The target is a DUF982 domain-containing protein from Phyllobacterium.

Target sequence: MKDRPFHITVTIEPKLGRFRYVRSADEARRILLQEWGEVRGPKYFAALTATKNSLNGTYPPSHARRAFIAAAIEARILADDVITPVADRRLTFAFRPAAE

Starting binder, a 76-residue minibinder: NKIIIEIGKLMVKIYMRFNKAVRKLEKAGKLSKEGEEIKKEIDKIFIKKFDKFLNKYSKGPYLDKLLDELLDEDDD

The two are predicted to dock like this:
């Protein structure tokens, strides 16, 4: 199984104050399996499948990265990317509705 | 072969229904501390089974089609 690096690192905060810098499909898959919080919707399972397909060589790592981001948004653990466009800056707080 | 894809979709659907039911109990204040621990155990078991399913069929065309179905999940 060959790892597939992401062009851009994904930053998540699976637990408060614990940041993970996810650089590849293999890292994303491991985090989905081992460090994911309690919120798992359809995007979570798509991300598991997408990262597995990327490691199999049948799915682009850029698309697996986008699927992983969608799962992180669903779980409300997405932090700012390493590259933080102005539009994405506000997504960090918009994805954490008050006390939910 | 197509049955395998349908099994993957069904696993996800069942888990989503389970999660929805637990969230309703939690919202109603009817989810005890023991219930929370049982839910966490079921989550762990289910995620492990889903990952084993992905690993088992990792070679071949099944996971590509499953992913397409999961990504294209409509509001049917």
């Amino acid at each position: 199984m060959k790892d597939r690096p992401f062009h851009i690192t994904v930053t998540i905060e699976p637990k408060l104050g614990r940041f993970r810098y996810v650089r590849s499909a293999d890292e994303a898959r491991r985090i989905l399996l081992q460090e994911w919080g309690e919120v798992r919707g359809p995007k979570y399972f798509a991300a598991l499948t997408a990262t597995k397909n990327s490691l199999n060589g049948t799915y682009p790592p850029s698309h697996a990265r986008r699927a992983f981001i969608a799962a992180a948004i669903e779980a409300r653990i997405l932090a700012d990317d390493v590259i933080t466009p102005v539009a994405d800056r506000r997504l960090t707080f918009a994805f954490r509705p008050a006390a939910e | 072969n197509k049955i395998i894809i349908e099994i993957g979709k069904l696993m996800v659907k069942i888990y989503m229904r389970f999660n929805k039911a637990v969230r309703k109990l939690e919202k109603a204040g009817k989810l005890s501390k023991e219930g929370e621990e049982i839910k966490k155990e079921i989550d762990k078991i289910f995620i492990k089974k889903f990952d084993k399913f992905l690993n088992k069929y990792s070679k071949g065309p099944y996971l590509d089609k499953l992913l397409d179905e999961l990504l294209d999940e409509d509001d049917d």

All structures and changes in binding described here were computed, not measured.

## Step 1: Positions 51, 66 and 70

The binder's Asp51 went to Val, Leu66 to Tyr and Leu70 to Ile. On the target, Asp51 had formed a salt bridge with Arg29, Leu66 had grazed Thr49, and Leu70 had rested on Ala46. Modeling suggested that the binder lost affinity, so the starting design remained the baseline, the best so far. The binder shifted, putting Ile70 on the target's Pro42 and leaving Tyr66 without a steady partner. Valine cannot form a salt bridge, which may explain part of the loss.

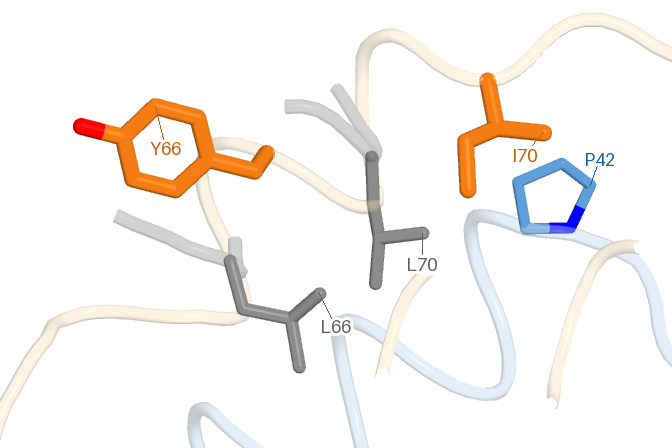
Leu70 to Ile and Leu66 to Tyr with the target's Pro42, showing old side chains in gray (overlaid on the new pose), new ones in orange and target residues in blue. Each close-up shows one of several predicted models, with close polar atoms joined by dashes; a bond that most other predictions lack is treated as absent in the text.

## Step 2: Positions 15, 43 and 54

Next came Tyr15 to Leu, Asp43 to Met and Leu54 to Gln. Their original partners on the target were Arg40 and Phe45 for Tyr15, Arg40 for Asp43, and Leu48 and Thr49 for Leu54. The set was predicted to hurt binding and was dropped. Leu15 kept only Phe45, Met43 replaced a salt bridge with packing, and Gln54 hydrogen-bonded to the target's Arg29 and Thr49. Those bonds apparently could not offset the lost charge pairing and nonpolar contact.

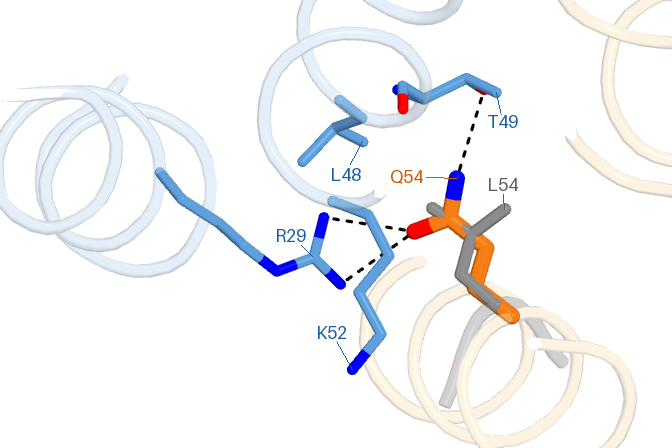
Leu54 to Gln beside the target's Arg29, Leu48, Thr49 and Lys52.

## Step 3: Positions 63 and 64

Leu63 went to Gln and Asp64 to Asn. Both had hydrogen-bonded to the target's Asn53, Leu63 through backbone, and Asp64 also to Thr58. Carrying these substitutions, the binder was expected to attach less firmly, so neither was kept. Asn64 preserved similar bonds, but Gln63 only skimmed the surface, and the binder's Met16 and Ile47 came off the target's Phe45. That distant loss of packing may have mattered.

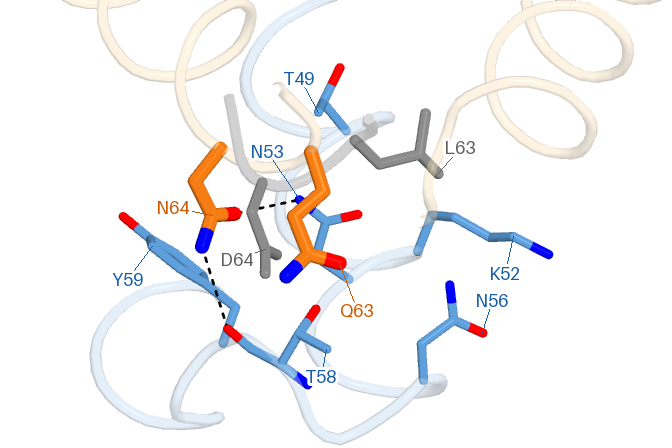
Leu63 to Gln and Asp64 to Asn near the target's Asn53, Thr58 and Tyr59.

## Step 4: Positions 16 and 63

This step changed Met16 to Arg and Leu63 to Ile. Met16 had lain across the target's Gly41, Pro42 and Phe45, while Leu63 had its backbone bond to Asn53. Judged against the baseline, the pair diminished predicted binding and was discarded. No reliable binding arrangement emerged, so contacts offered no explanation, though a charged arginine would plausibly fit that nonpolar patch poorly.

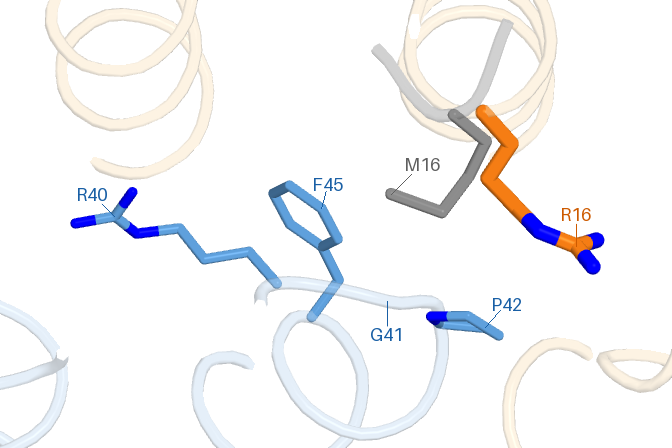
Met16 to Arg with the target's Arg40, Gly41, Pro42 and Phe45.

## Step 5: Positions 39 and 71

Lys39 went to Arg and Leu71 to Ile. Lys39 had only brushed the target's Glu38, and Leu71 its Ala46 and Tyr59. In this variant, modeled recognition of the target was about the same, and the baseline stood. Ile71 remained peripheral. Arg39 gained a salt bridge to the target's Glu38, but the binder's Glu36 also drew near that acid, perhaps canceling the benefit.

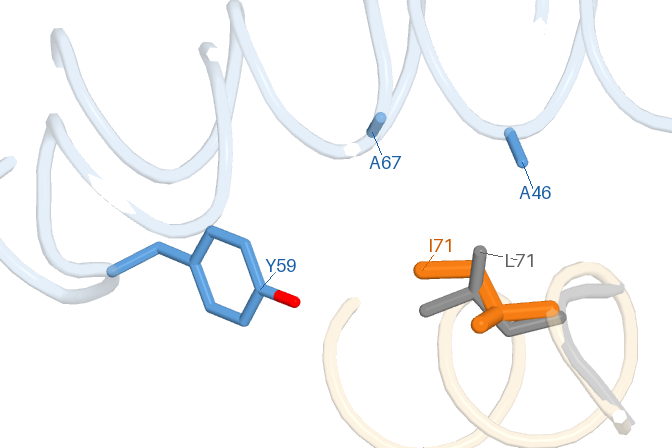
Leu71 to Ile near the target's Ala46, Tyr59 and Ala67.

## Step 6: Positions 74 and 75

In the binder's tail, Asp74 went to Pro and Asp75 to Ser. Neither had a steady partner on the target. Versus the baseline, this variant was predicted to bind better, and it became the new baseline. Ser75 hydrogen-bonded to the target's Glu74, and the binder's Glu73 settled against Pro42 and Lys43, although hydrogen bonds from binder positions 63 and 64 were lost. Removing acids probably eased the approach to the target's glutamate, and proline may have steadied the tail.

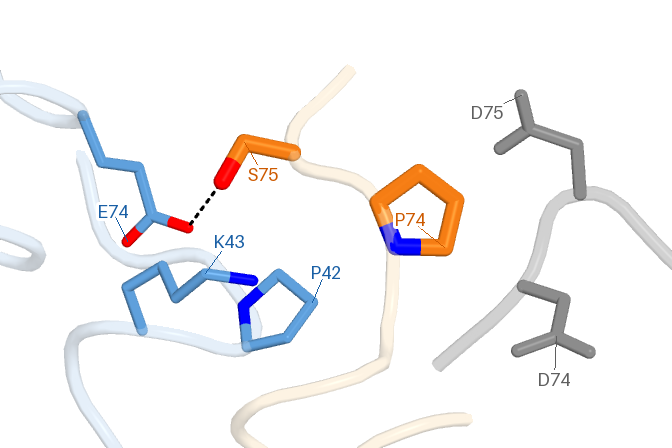
Asp75 to Ser and Asp74 to Pro beside the target's Pro42, Lys43 and Glu74.

## Step 7: Positions 12 and 40

Val12, which sat against the target's Phe45, went to Thr, and Lys40, by then just grazing the target's Glu38, went to Leu. Modeling suggested a large loss of affinity, and both were rejected. Thr12 still touched the ring, while Leu40 had no steady contact. Such small changes did not explain the size of the drop, though threonine's hydroxyl may be costly to bury against phenylalanine.

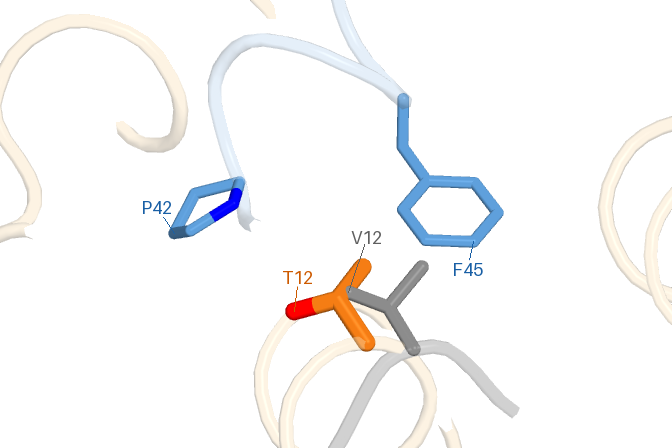
Val12 to Thr beside the target's Pro42 and Phe45.

## Step 8: Positions 23 and 64

Now consider Arg23 to Ala and Asp64 to Trp. Arg23 had lightly touched the target's Val39, and Asp64 had hydrogen-bonded to its Asn53. The pair was predicted to hurt binding badly and was dropped. Ala23 lost contact, and Trp64 leaned on the target's Tyr59 without the bond to Asn53. A bulky ring may be a poor replacement for a small polar group here.

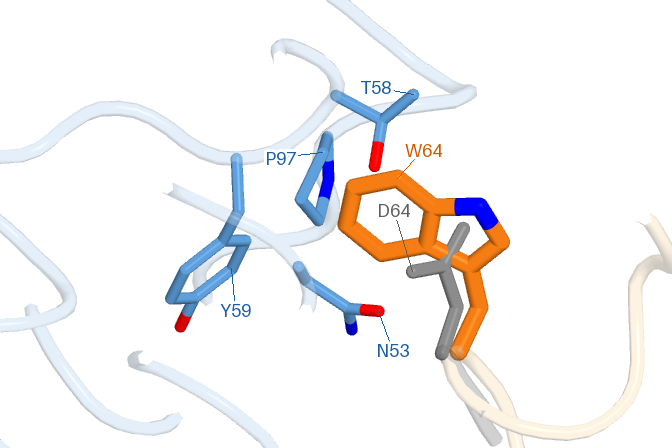
Asp64 to Trp near the target's Asn53, Thr58 and Tyr59.

## Step 9: Positions 51 and 67

Asp51 went to Glu and Leu67 to Ile. Asp51 had paired with the target's Arg29 and touched Leu33, while Leu67 had nestled among its Ala46, Thr49, Ala50 and Tyr59. Carrying both, the binder was expected to attach more firmly, and this became the baseline. Glu51 kept the salt bridge, and Ile67 kept those neighbors except Ala46. The binder's Leu63 and Asp64 gained packing nearby, though contact with the target's Leu48 faded. The substitutions preserved the chemistry and perhaps refined the fit.

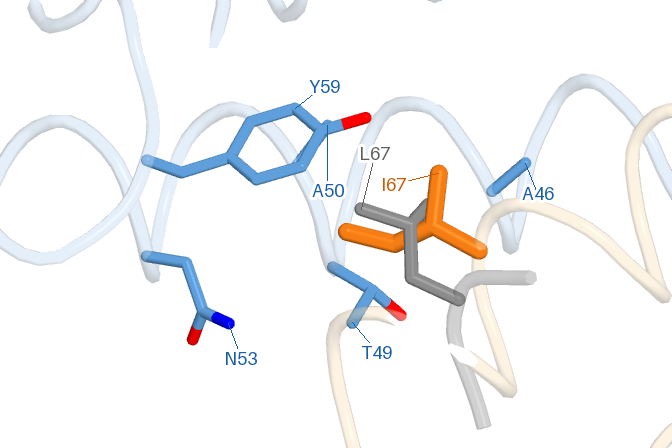
Leu67 to Ile among the target's Ala46, Thr49, Ala50 and Tyr59.

## Step 10: Positions 54 and 75

Leu54 went to Ser and Ser75 to Arg. Leu54 had covered the target's Thr49 and Lys52, and Ser75 had hydrogen-bonded to its Lys43 and Glu74. Judged against the baseline, these substitutions weakened predicted binding and were not kept. Ser54 scarcely reached Thr49, and Arg75 merely brushed Lys43. Serine was probably too short, and arginine may have been repelled by the lysine.

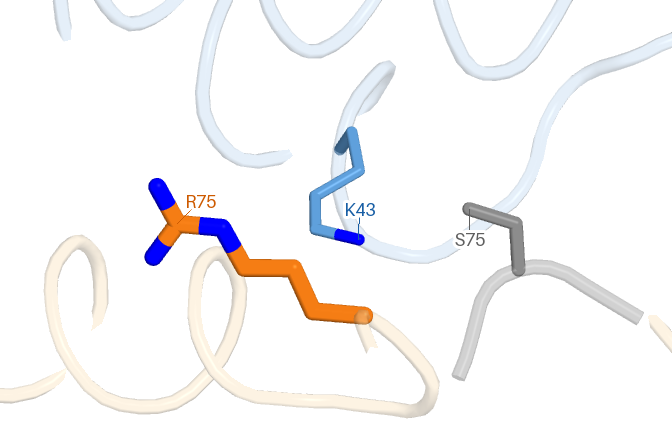
Ser75 to Arg beside the target's Lys43.

## Step 11: Positions 46, 51 and 73

Phe46 went to Glu, Glu51 to Lys and Glu73 to Arg. On the target, they had contacted Phe45, Arg29, and Pro42 and Lys43, respectively. In this variant, predicted recognition was far poorer, so the baseline held. The binder found no dependable placement, leaving no contacts to interpret. Positive charges facing the target's Arg29 and Lys43, and an acid beside its Phe45, were all plausible causes.

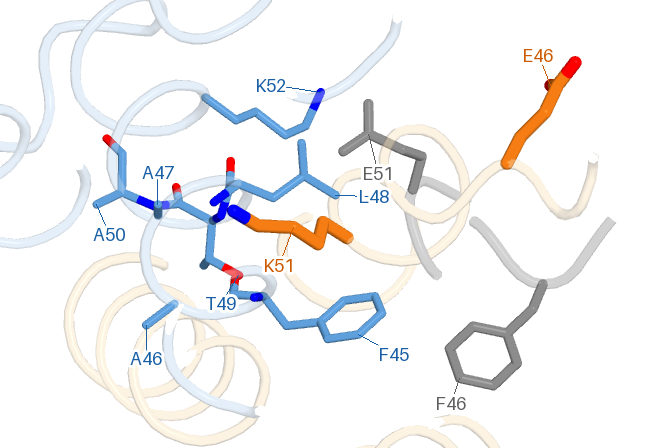
Glu51 to Lys and Phe46 to Glu, overlaid on the earlier pose, near the target's Phe45, Leu48 and Lys52.

## Step 12: Positions 15 and 63

Tyr15 and Leu63 each went to His. Tyr15 had engaged the target's Arg40 and Phe45, and Leu63 its Thr49 and Asn53. Versus the baseline, the variant was predicted to bind worse and was set aside. His15 kept a hydrogen bond to Arg40 but stopped packing against it, and His63 swapped packing on Asn53 for a hydrogen bond. Contacts with the target's Lys52 also disappeared. Histidine may have offered too little nonpolar surface.

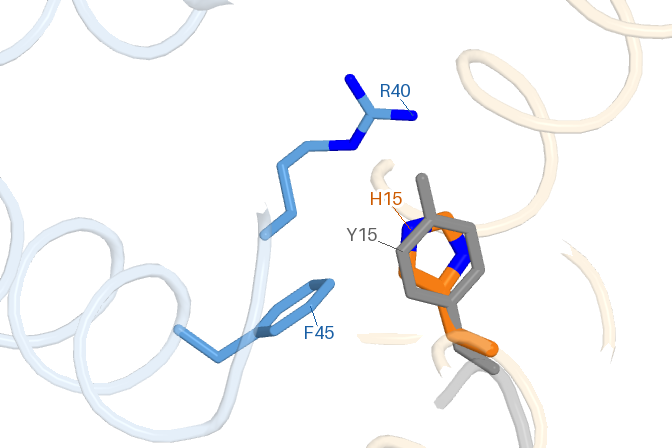
Tyr15 to His beside the target's Arg40 and Phe45.

## Step 13: Positions 51 and 67

Glu51, the partner of the target's Arg29, went to Gln, and Ile67, seated on its Thr49, Ala50 and Tyr59, went to Tyr. Modeling suggested that affinity fell sharply, and neither was adopted. Gln51 lost the salt bridge. Tyr67 left the target's Tyr59 and reached its His63, Arg66 and Ala67, while the binder's Ser75 lost its bond to Lys43. The missing charge, the larger ring or both probably outweighed the new contacts.

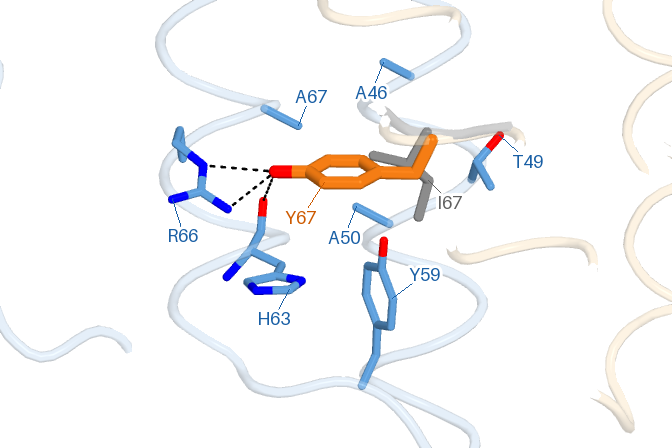
Ile67 to Tyr among the target's Thr49, Ala50, Tyr59, His63 and Arg66.

## Step 14: Positions 5, 55 and 73

Take Ile5 to Val, Asn55 to Asp and Glu73 to Met. Ile5 had no steady target contact, Asn55 had hydrogen-bonded to the target's Lys52, and Glu73 had touched its Pro42 and Lys43. The set was predicted to help binding and became the baseline. Val5 stayed off the interface, Asp55 formed a salt bridge with Lys52, and Met73 kept the existing contacts. The new charge pair and a greasier partner for proline may both have contributed.

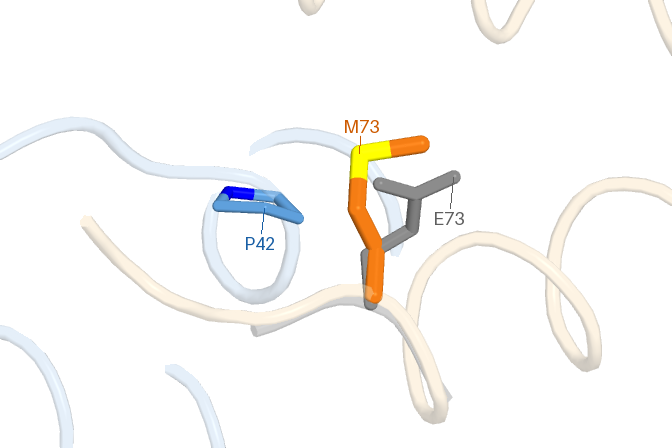
Glu73 to Met beside the target's Pro42.

## Step 15: Positions 63 and 67

Leu63 went to Trp and Ile67 to Val. Both had touched the target's Thr49, with Leu63 also on Asn53 and Ile67 on Ala50 and Tyr59. Carrying this pair, the binder was expected to attach far less firmly, and the baseline stayed. Those contacts survived, and Trp63 added the target's Lys52, so the cause was unclear. Tryptophan may have crowded its site, or valine underfilled its own.

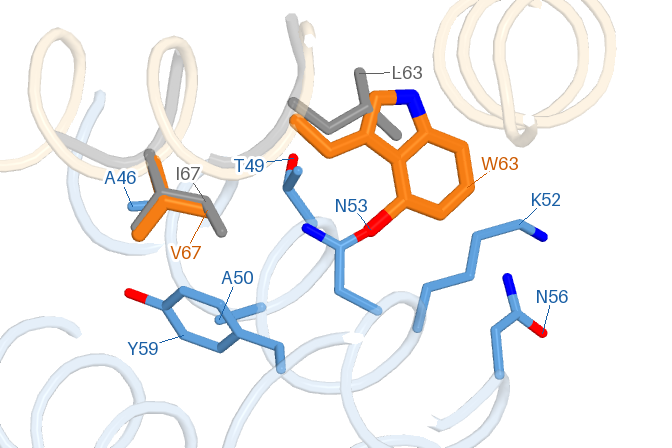
Ile67 to Val and Leu63 to Trp near the target's Thr49, Ala50, Lys52, Asn53 and Tyr59.

## Step 16: Positions 54 and 67

Leu54, lying on the target's Thr49 and Lys52, went to Asn, and Ile67, on its Thr49, Ala50 and Tyr59, went to Ser. Judged against the baseline, the pair reduced predicted binding and was dropped. Asn54 hydrogen-bonded to Thr49 and Ser67 to the backbone of the target's Ala46, but Ser67 no longer reached Tyr59. Hydrogen bonds again seemed a poor trade for nonpolar bulk.

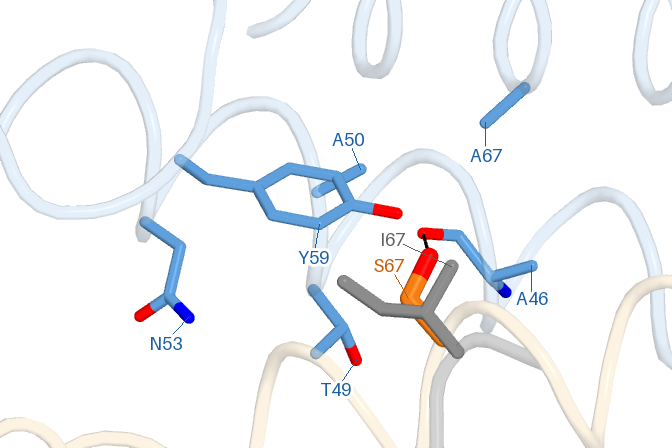
Ile67 to Ser among the target's Ala46, Thr49, Ala50 and Tyr59.

## Step 17: Positions 46 and 70

Phe46 went to Val and Leu70 to Met. Both had touched the target's Phe45, and Leu70 also its Pro42 and Ala46. In this variant, modeled recognition was essentially intact, and the baseline was unchanged. Val46 hardly reached the ring, while Met70 kept leucine's partners. The other binder residues around the target's Phe45 may have sufficed.

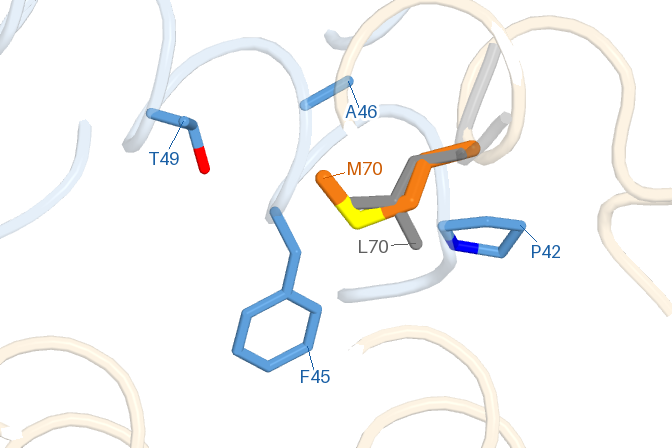
Leu70 to Met beside the target's Pro42, Phe45 and Ala46.

## What this target wants

The best design came from step 14 and was predicted to bind far better than the start, with a confidently modeled interface. It carried Ile5 to Val, Asp51 to Glu, Asn55 to Asp, Leu67 to Ile, Glu73 to Met, Asp74 to Pro and Asp75 to Ser.

Final sequence: NKIIVEIGKLMVKIYMRFNKAVRKLEKAGKLSKEGEEIKKEIDKIFIKKFEKFLDKYSKGPYLDKLIDELLDMPSD

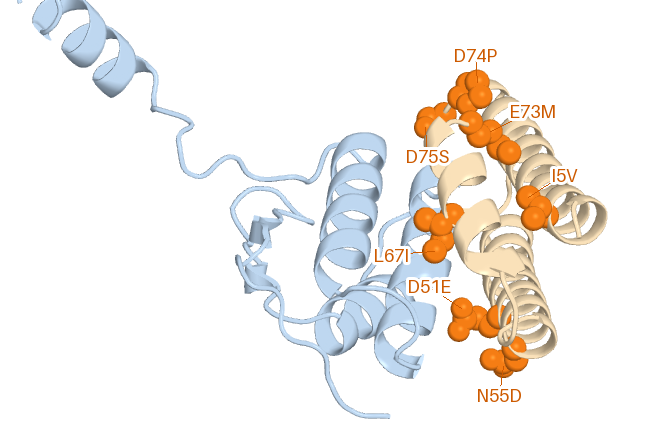
The final complex, with the target in pale blue, the binder in pale orange and side chains that differ from the start as orange spheres.

Because substitutions always came in groups, no single position's effect was isolated. Overall, the predictions favored covering the target's Pro42, Phe45 and Ala46 with largely nonpolar side chains: the binder's Val12, Tyr15, Met16, Phe46, Phe50, Leu70 and Met73. Along the target's Thr49, Ala50 and Tyr59, they favored medium-sized aliphatic residues, namely the binder's Leu54, Leu63 and Ile67.

Around that core, the predictions favored acids facing the target's bases: the binder's Asp43 for Arg40, Glu51 for Arg29 and Lys52, and Asp55 for Lys52. Small polar side chains suited the edges, with the binder's Asp64 at the target's Asn53 and Ser75 at its Lys43 and Glu74.

The modeled results argued against removing those acids, putting charged or polar groups on the nonpolar patch, or placing large rings at binder positions 63, 64 and 67, even when they added contacts.